Researcher: The target is an Amycolatopsis MmcQ/YjbR family DNA-binding protein: MAVLDDVRALGSELERSYPVYVRGRLKFRVRQIVYVTFSPDETVMEFAFPKEERAALVAGEPHKFRLPSAPDMRFNWVRAELAALDPAEARELVVDAWRMVVPRKLSRAYDLAHPGGPG
The starting minibinder has 94 residues: MSLREEVASLHSLVSFYYDKIRDSPRFAELARLLEAILFAAYAYLFELSKREGSEEEKAAVEALLKKYSSQLRAVQRKRWEVAYDEGKYKDWYQ

Co-folded model of the target and the binder:
Amino acid sequence: MAVLDDVRALGSELERSYPVYVRGRLKFRVRQIVYVTFSPDETVMEFAFPKEERAALVAGEPHKFRLPSAPDMRFNWVRAELAALDPAEARELVVDAWRMVVPRKLSRAYDLAHPGGPG
Amino acid sequence: MSLREEVASLHSLVSFYYDKIRDSPRFAELARLLEAILFAAYAYLFELSKREGSEEEKAAVEALLKKYSSQLRAVQRKRWEVAYDEGKYKDWYQ
Repeated sequence: MAVLDDVRALGSELERSYPVYVRGRLKFRVRQIVYVTFSPDETVMEFAFPKEERAALVAGEPHKFRLPSAPDMRFNWVRAELAALDPAEARELVVDAWRMVVPRKLSRAYDLAHPGGPG
Repeated sequence: MSLREEVASLHSLVSFYYDKIRDSPRFAELARLLEAILFAAYAYLFELSKREGSEEEKAAVEALLKKYSSQLRAVQRKRWEVAYDEGKYKDWYQ
């Protein structure tokens, strides 16, 4: 069962990534792009995921993932209940979201430095 | 069929396809099939997890649920990298 603190450190440790609070909600950014954000009660993680692929993700694991709200459907987001994830799984989702907003050189460098994954 | 037998049968079937496709030169062509197999296997195994069973059987089901979830993420990640190299996604930095 994952909580925010299982992924918090990644928001500053991943290359070019920094955490910010915007109106009380924690976000992880690279440059100007938010790739992870959390609900105000920190039970839901919204993360970057290809919008063309998320329907299949939600259909395959509906107890873990949900589509974003109707206004947000135009963006590359999906929602996860943190309590439905293992901590290692939650960390993998954050790293994969980060890969979408950095050059592939950085993504590959991360893999070389972390052959067992984010932990 | 017992829970043990169903878990073993499912594991054998999924491993066959995963091992053949994951590193195949035809991965880009077959990746969505492998994803579909993993999604279906996860859903079936999740239903099996609701059955009564020994602590050993329950642990085996839980281990496979975690394994299939991890394998699904890995296949999705590789498929995204291949699609990106083929120019199928224009705005991944968005």
What is the site like?

Modeller: The target offers acidic Glu53, Glu61, Asp86 and Asp96, basic Arg104, and nonpolar Phe49, Pro50 and Met100. Every structure, gain, loss and tie here is a computational estimate, not a measurement.

Researcher: How does p.Arg73Trp + p.Trp92Tyr fare? Binder Arg73, in helix 3, salt-bridges target Glu61, and loop residue Trp92 rests on target Met100.

Modeller: It is inferior by the score, with no reliable pose. Losing the charge pair may matter, but the swaps are not separated.

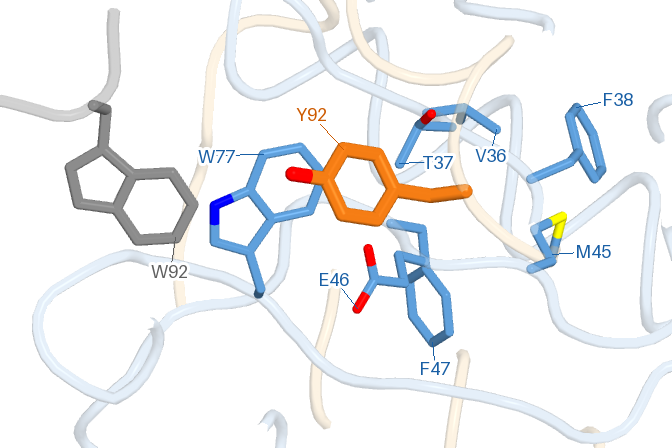
Binder p.Trp92Tyr overlaid on the parent's pose near target Glu46 and Phe47, with old side chains gray, new ones orange and target residues blue. In every panel, a dashed line is a polar contact in that particular model; some don't hold up in repeat predictions, and the text doesn't count them.

Researcher: And p.Tyr42Ala + p.Gln76Met? Tyr42, in helix 2, touches target Glu61 and hydrogen-bonds His63; Gln76 grazes target Phe49 and Leu57.

Modeller: The pair is predicted to diminish binding, and placement becomes uncertain. Alanine lacks both ring and hydroxyl, a plausible cost.

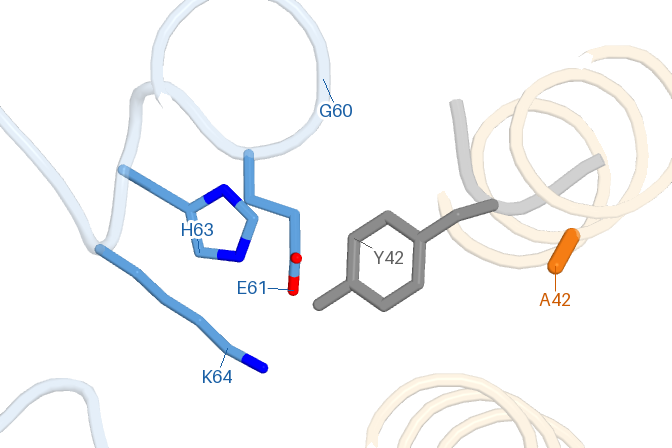
Binder p.Tyr42Ala on the parent's pose, near target Glu61 and His63.

Researcher: What about p.Arg32Ala + p.Trp92Met? Arg32 pairs with target Glu53, and Trp92 lies against target Met100.

Modeller: These are predicted to be harmful, leaving no trustworthy pose. Removing either the charge or the aromatic ring could be responsible.

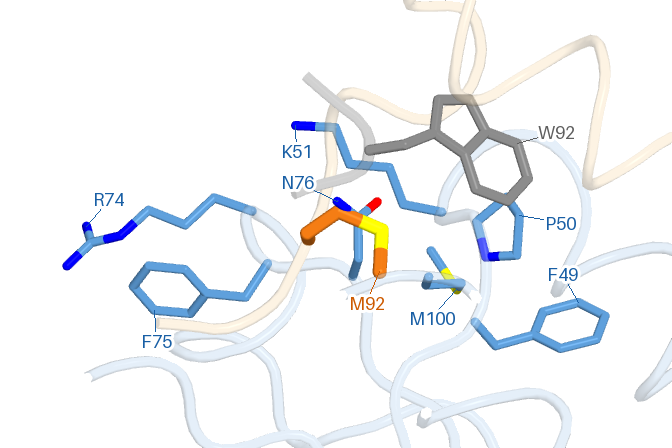
Binder p.Trp92Met on the parent's pose, near target Asn76 and Met100.

Researcher: In p.Ser70Asn + p.Gln94Arg, Ser70 only brushes target Glu92, and Gln94 has no steady partner. What happens?

Modeller: The variant is inferior by the score and cannot be placed confidently. Such sparse contacts don't explain why.

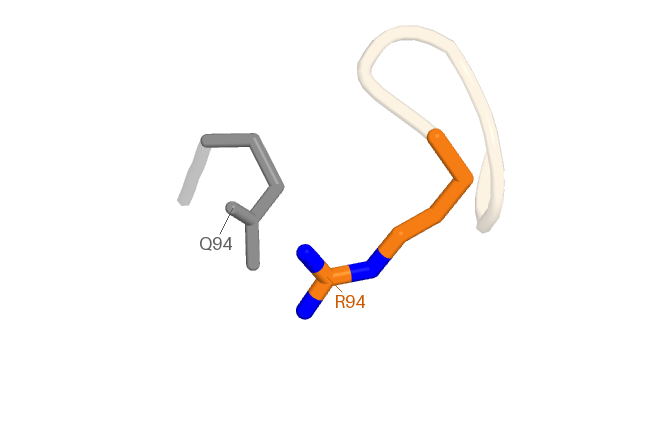
Binder p.Gln94Arg on the parent's pose, with no target residue close enough to draw.

Researcher: Consider p.Arg73Phe + p.Arg77Gly. These arginines bridge to target Glu61 and Asp96, respectively.

Modeller: Predicted binding diminishes, with no dependable pose. Both bridging charges disappear, and glycine may also loosen helix 3.

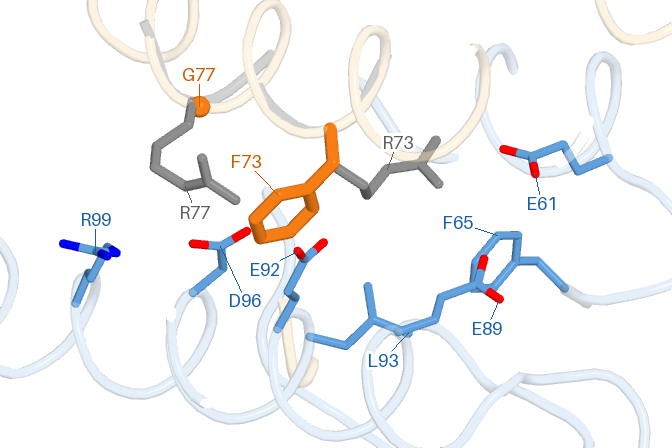
Binder p.Arg73Phe + p.Arg77Gly on the parent's pose, near target Glu61 and Asp96.

Researcher: How about p.Arg79Tyr + p.Trp92Tyr? Arg79 pairs with target Glu53, while Trp92 touches target Met100.

Modeller: This is far superior by the score and becomes the parent. Tyr79 hardly reaches Glu53, but Tyr92 keeps Met100 and hydrogen-bonds target Asn76, plausibly suiting a partly polar patch. The binder seems to shift: Met1, Ser9 and Leu10 gain contacts around target Gly60 and Pro62, while Arg32 and Phe39 lose contacts. Tyr92 also appeared in an inferior variant, so it cannot take sole credit.

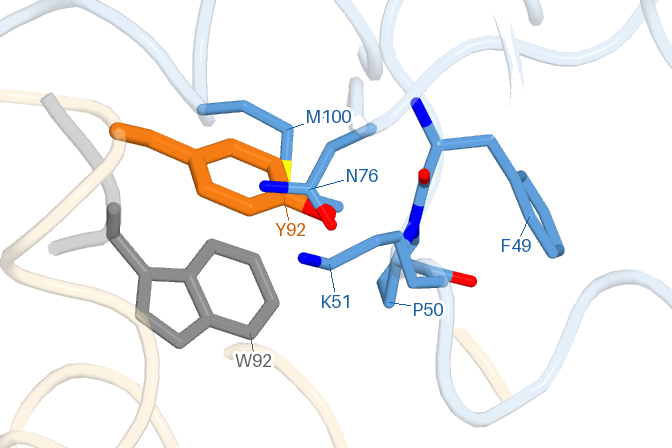
Binder p.Trp92Tyr beside target Pro50, Asn76 and Met100.

Researcher: What of p.Asp85Tyr + p.Tyr89Ile? Asp85 salt-bridges target Arg104, and Tyr89 lies on target Pro50.

Modeller: Binding is predicted to diminish sharply. Tyr85 touches Arg104 without pairing charges, Ile89 merely skims target Asn76, and binder Tyr92 loses its hydrogen bond. Those losses probably outweigh the added packing.

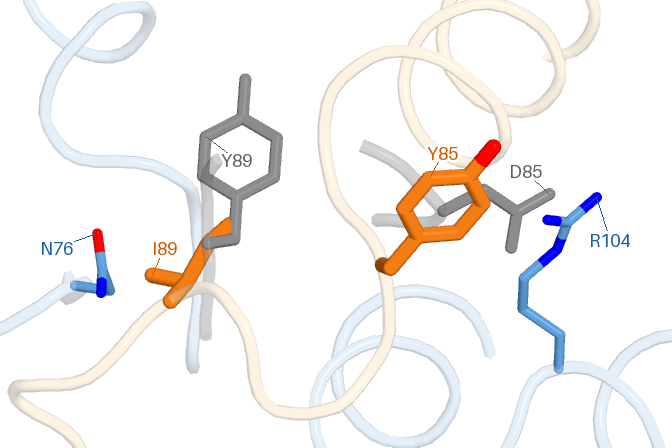
Binder p.Asp85Tyr + p.Tyr89Ile near target Asn76 and Arg104, with the parent overlaid on the new pose.

Researcher: And p.Tyr17His + p.Tyr84Leu? Tyr17, in helix 1, hydrogen-bonds target Glu53; Tyr84 contacts target Arg99, Met100 and Arg104.

Modeller: That is far inferior by the score, without a reliable pose. The shorter side chains may not reach their partners.

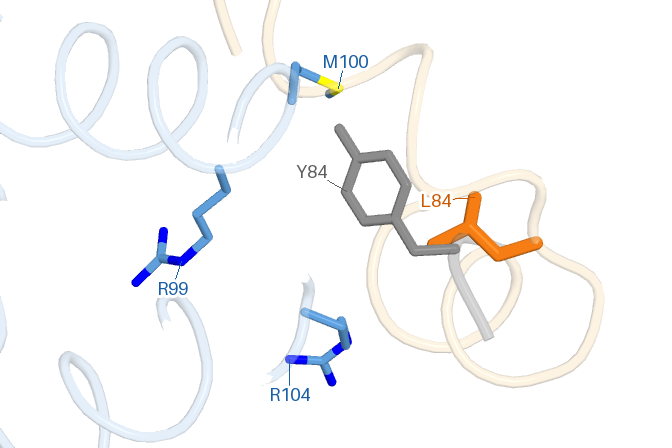
Binder p.Tyr84Leu on the parent's pose, near target Arg99, Met100 and Arg104.

Researcher: In p.Phe16Arg + p.Asp85Gln, Phe16 sits against target Glu53 and Ala56, and Asp85 pairs with target Arg104. The result?

Modeller: It is predicted to be very harmful, and the pose is unresolved. Arginine may fit poorly against alanine, and neutral glutamine cannot form a salt bridge.

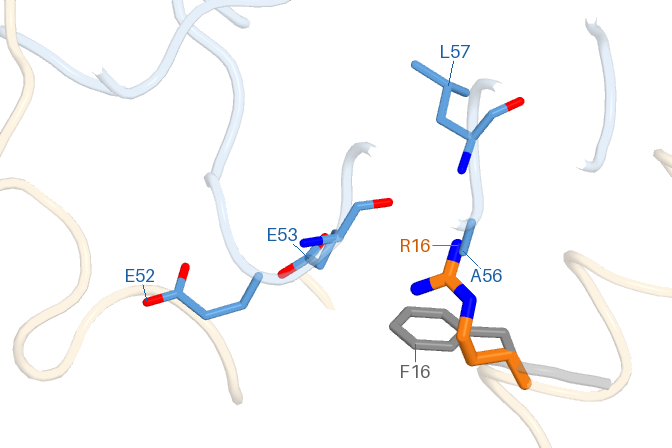
Binder p.Phe16Arg on the parent's pose, near target Glu53 and Ala56.

Researcher: What does p.Tyr84Trp + p.Asp85Trp do? Both original residues contact target Arg104.

Modeller: It greatly diminishes predicted binding, giving no credible placement. Adjacent tryptophans may crowd the site, and the acid is again gone.

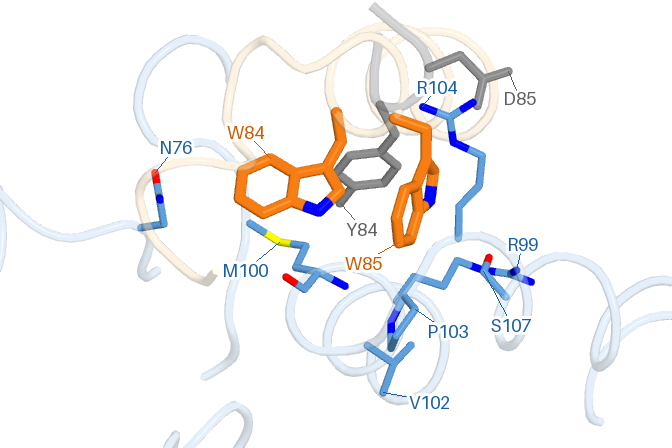
Binder p.Tyr84Trp + p.Asp85Trp near target Met100 and Arg104.

Researcher: Take p.Glu6Met + p.Glu81Pro. Glu6 lightly touches target His63, as Glu81 does target Arg104.

Modeller: By the score it is far inferior, with an uncertain pose. Those faint contacts explain little, but proline lacks a backbone NH and could disrupt helix 3.

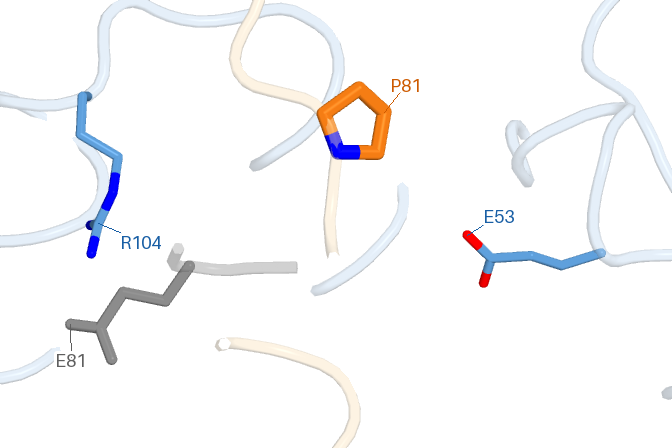
Binder p.Glu81Pro on the parent's pose, near target Glu53 and Arg104.

Researcher: And p.Leu10Phe + p.Arg22Lys? Leu10 touches target Glu61 and shares a backbone hydrogen bond with Gly60; Arg22, in a loop, has no stable partner.

Modeller: The pair is predicted to boost binding and becomes the parent. Phe10 retains both contacts, Lys22 stays unengaged, and binder Glu6 settles against target His63. Helix 1 may sit better, though neither swap is isolated.

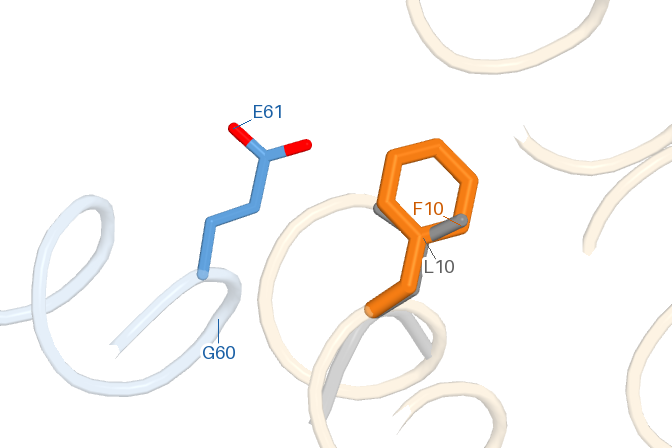
Binder p.Leu10Phe beside target Gly60 and Glu61.

Researcher: How does p.Arg73Trp + p.Tyr89Arg compare? Arg73 now bridges target Glu61 and Glu89; binder Tyr89 covers target Pro50 and Met100.

Modeller: It is predicted to be very harmful, with no convincing pose. An uncharged ring faces acids and a charge faces nonpolar surface, both likely mismatches.

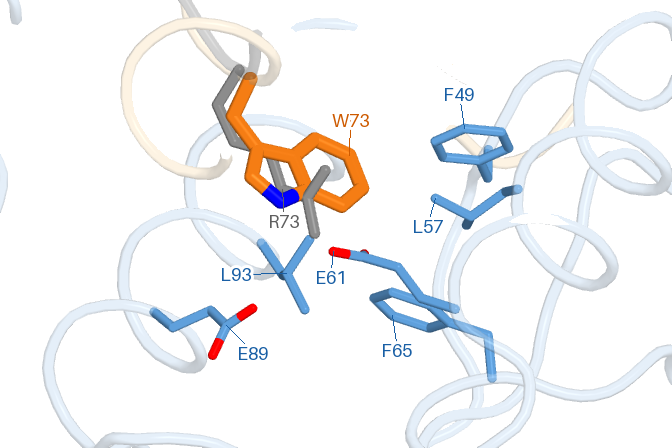
Binder p.Arg73Trp on the parent's pose, near target Glu61 and Glu89.

Researcher: What about p.Ser12Thr + p.Arg73Trp? Ser12 grazes target Ala59 and Gly60, while Arg73 holds those same glutamates.

Modeller: Predicted binding diminishes steeply, and placement is again unreliable. Every variant replacing Arg73 has fared worse, suggesting its charge matters, although each carries another swap.

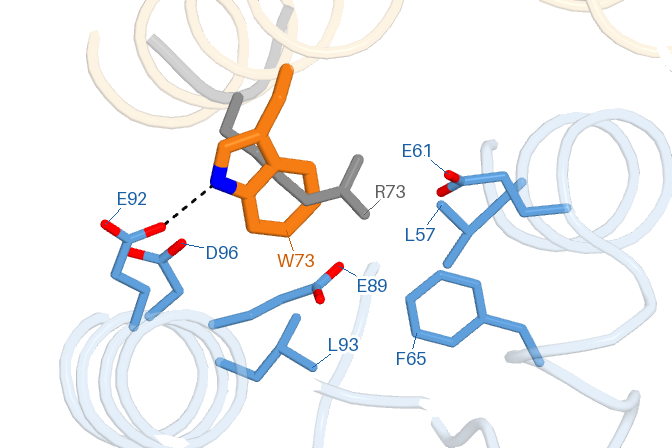
Binder p.Arg73Trp near target Glu61, Glu89 and Leu93.

Researcher: And p.Arg77Gln + p.Glu81Gln? Arg77 pairs with target Asp96, close to Arg99; Glu81 now pairs with target Arg104.

Modeller: This variant is far inferior by the score. Both glutamines make only glancing contact, and binder Tyr93 leaves target Val101 and Val102. A new bridge from binder Asp91 to target Lys51 apparently cannot compensate for the lost pairs.

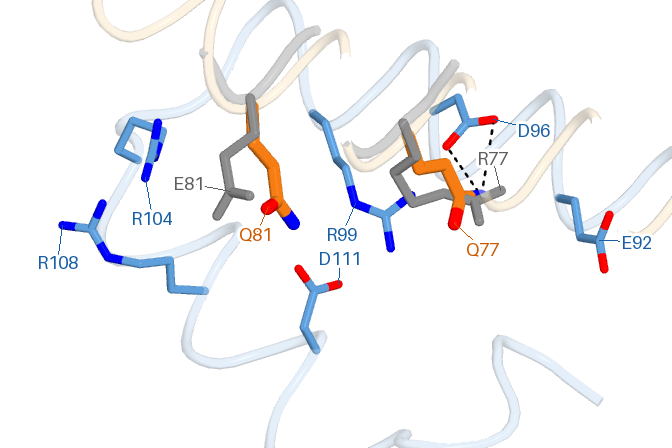
Binder p.Arg77Gln + p.Glu81Gln near target Asp96, Arg99 and Arg104.

Researcher: What happens with p.Lys66Asn + p.Arg77Trp? Lys66 salt-bridges target Asp86, and Arg77 target Asp96.

Modeller: The prediction is that they are strongly harmful. Asn66 scarcely touches Asp86, Trp77 leans on target Arg99, and binder Tyr84 loses its hydrogen bond to the target's Val102 backbone. Charge pairing seems more valuable here than bulk.

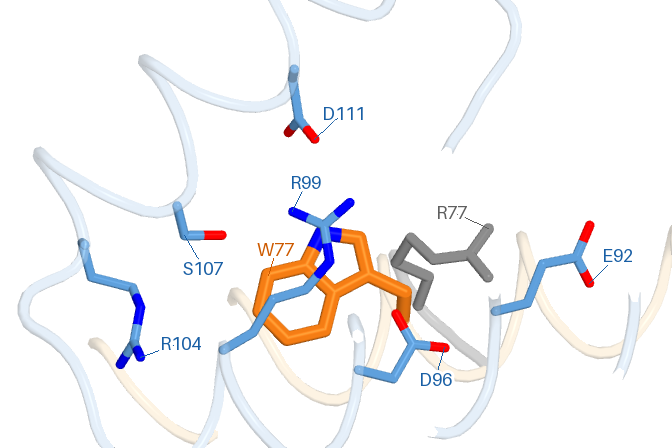
Binder p.Arg77Trp near target Asp96 and Arg99.

Researcher: And p.Ser9Asn + p.Phe10Leu? Both original residues contact target Gly60, and Phe10 also touches Glu61.

Modeller: They are predicted to be harmless, with about equal standing, so the parent stays. Asn9 adds target Pro62 and Leu10 keeps the backbone bond, while binder Glu6 and Leu13 lose target His63 and Glu61, respectively. Gains and losses may cancel.

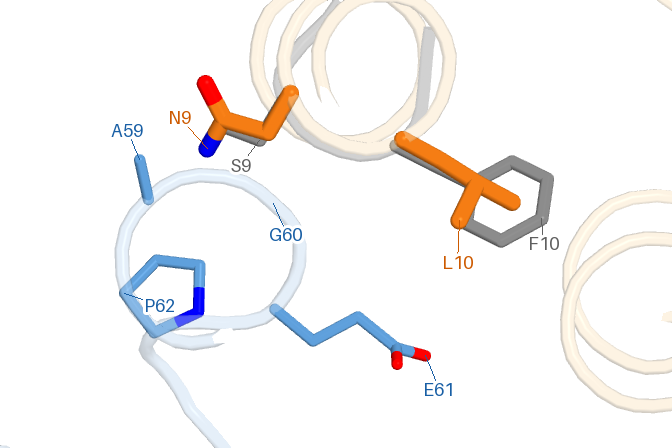
Binder p.Ser9Asn + p.Phe10Leu beside target Gly60, Glu61 and Pro62.

Researcher: Which design is best overall?

Modeller: The one carrying p.Leu10Phe + p.Arg22Lys + p.Arg79Tyr + p.Trp92Tyr is far superior to the start by the score, with a confidently predicted interface: MSLREEVASFHSLVSFYYDKIKDSPRFAELARLLEAILFAAYAYLFELSKREGSEEEKAAVEALLKKYSSQLRAVQRKYWEVAYDEGKYKDYYQ

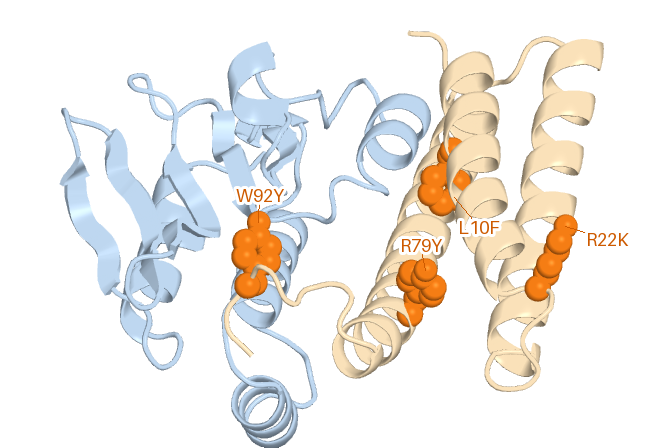
The final complex, target pale blue and binder pale orange, with changed side chains as orange spheres.

Researcher: What does this target want from a binder?

Modeller: The predictions favor complementary charges along helix 3: binder Lys66, Arg73 and Arg77 facing target Asp86, Glu61 with Glu89, and Asp96, then binder Glu81 and Asp85 facing target Arg104.

They also favor aromatics: binder Trp80, Tyr89, Tyr92 and Tyr93 across target Phe49, Pro50 and Met100 to Pro103, with binder Tyr84 hydrogen-bonding the backbone nearby. In helix 1, binder Leu13, Phe16 and Tyr17 cover the target from Glu53 to Glu61. Position 10 bonds through its backbone and appears to accept phenylalanine or leucine.

They disfavor neutralizing helix 3's paired charges, putting glycine or proline there, or replacing the contacting aromatics at 16, 17, 84 and 89. Because swaps come in pairs, each single-position preference remains an inference.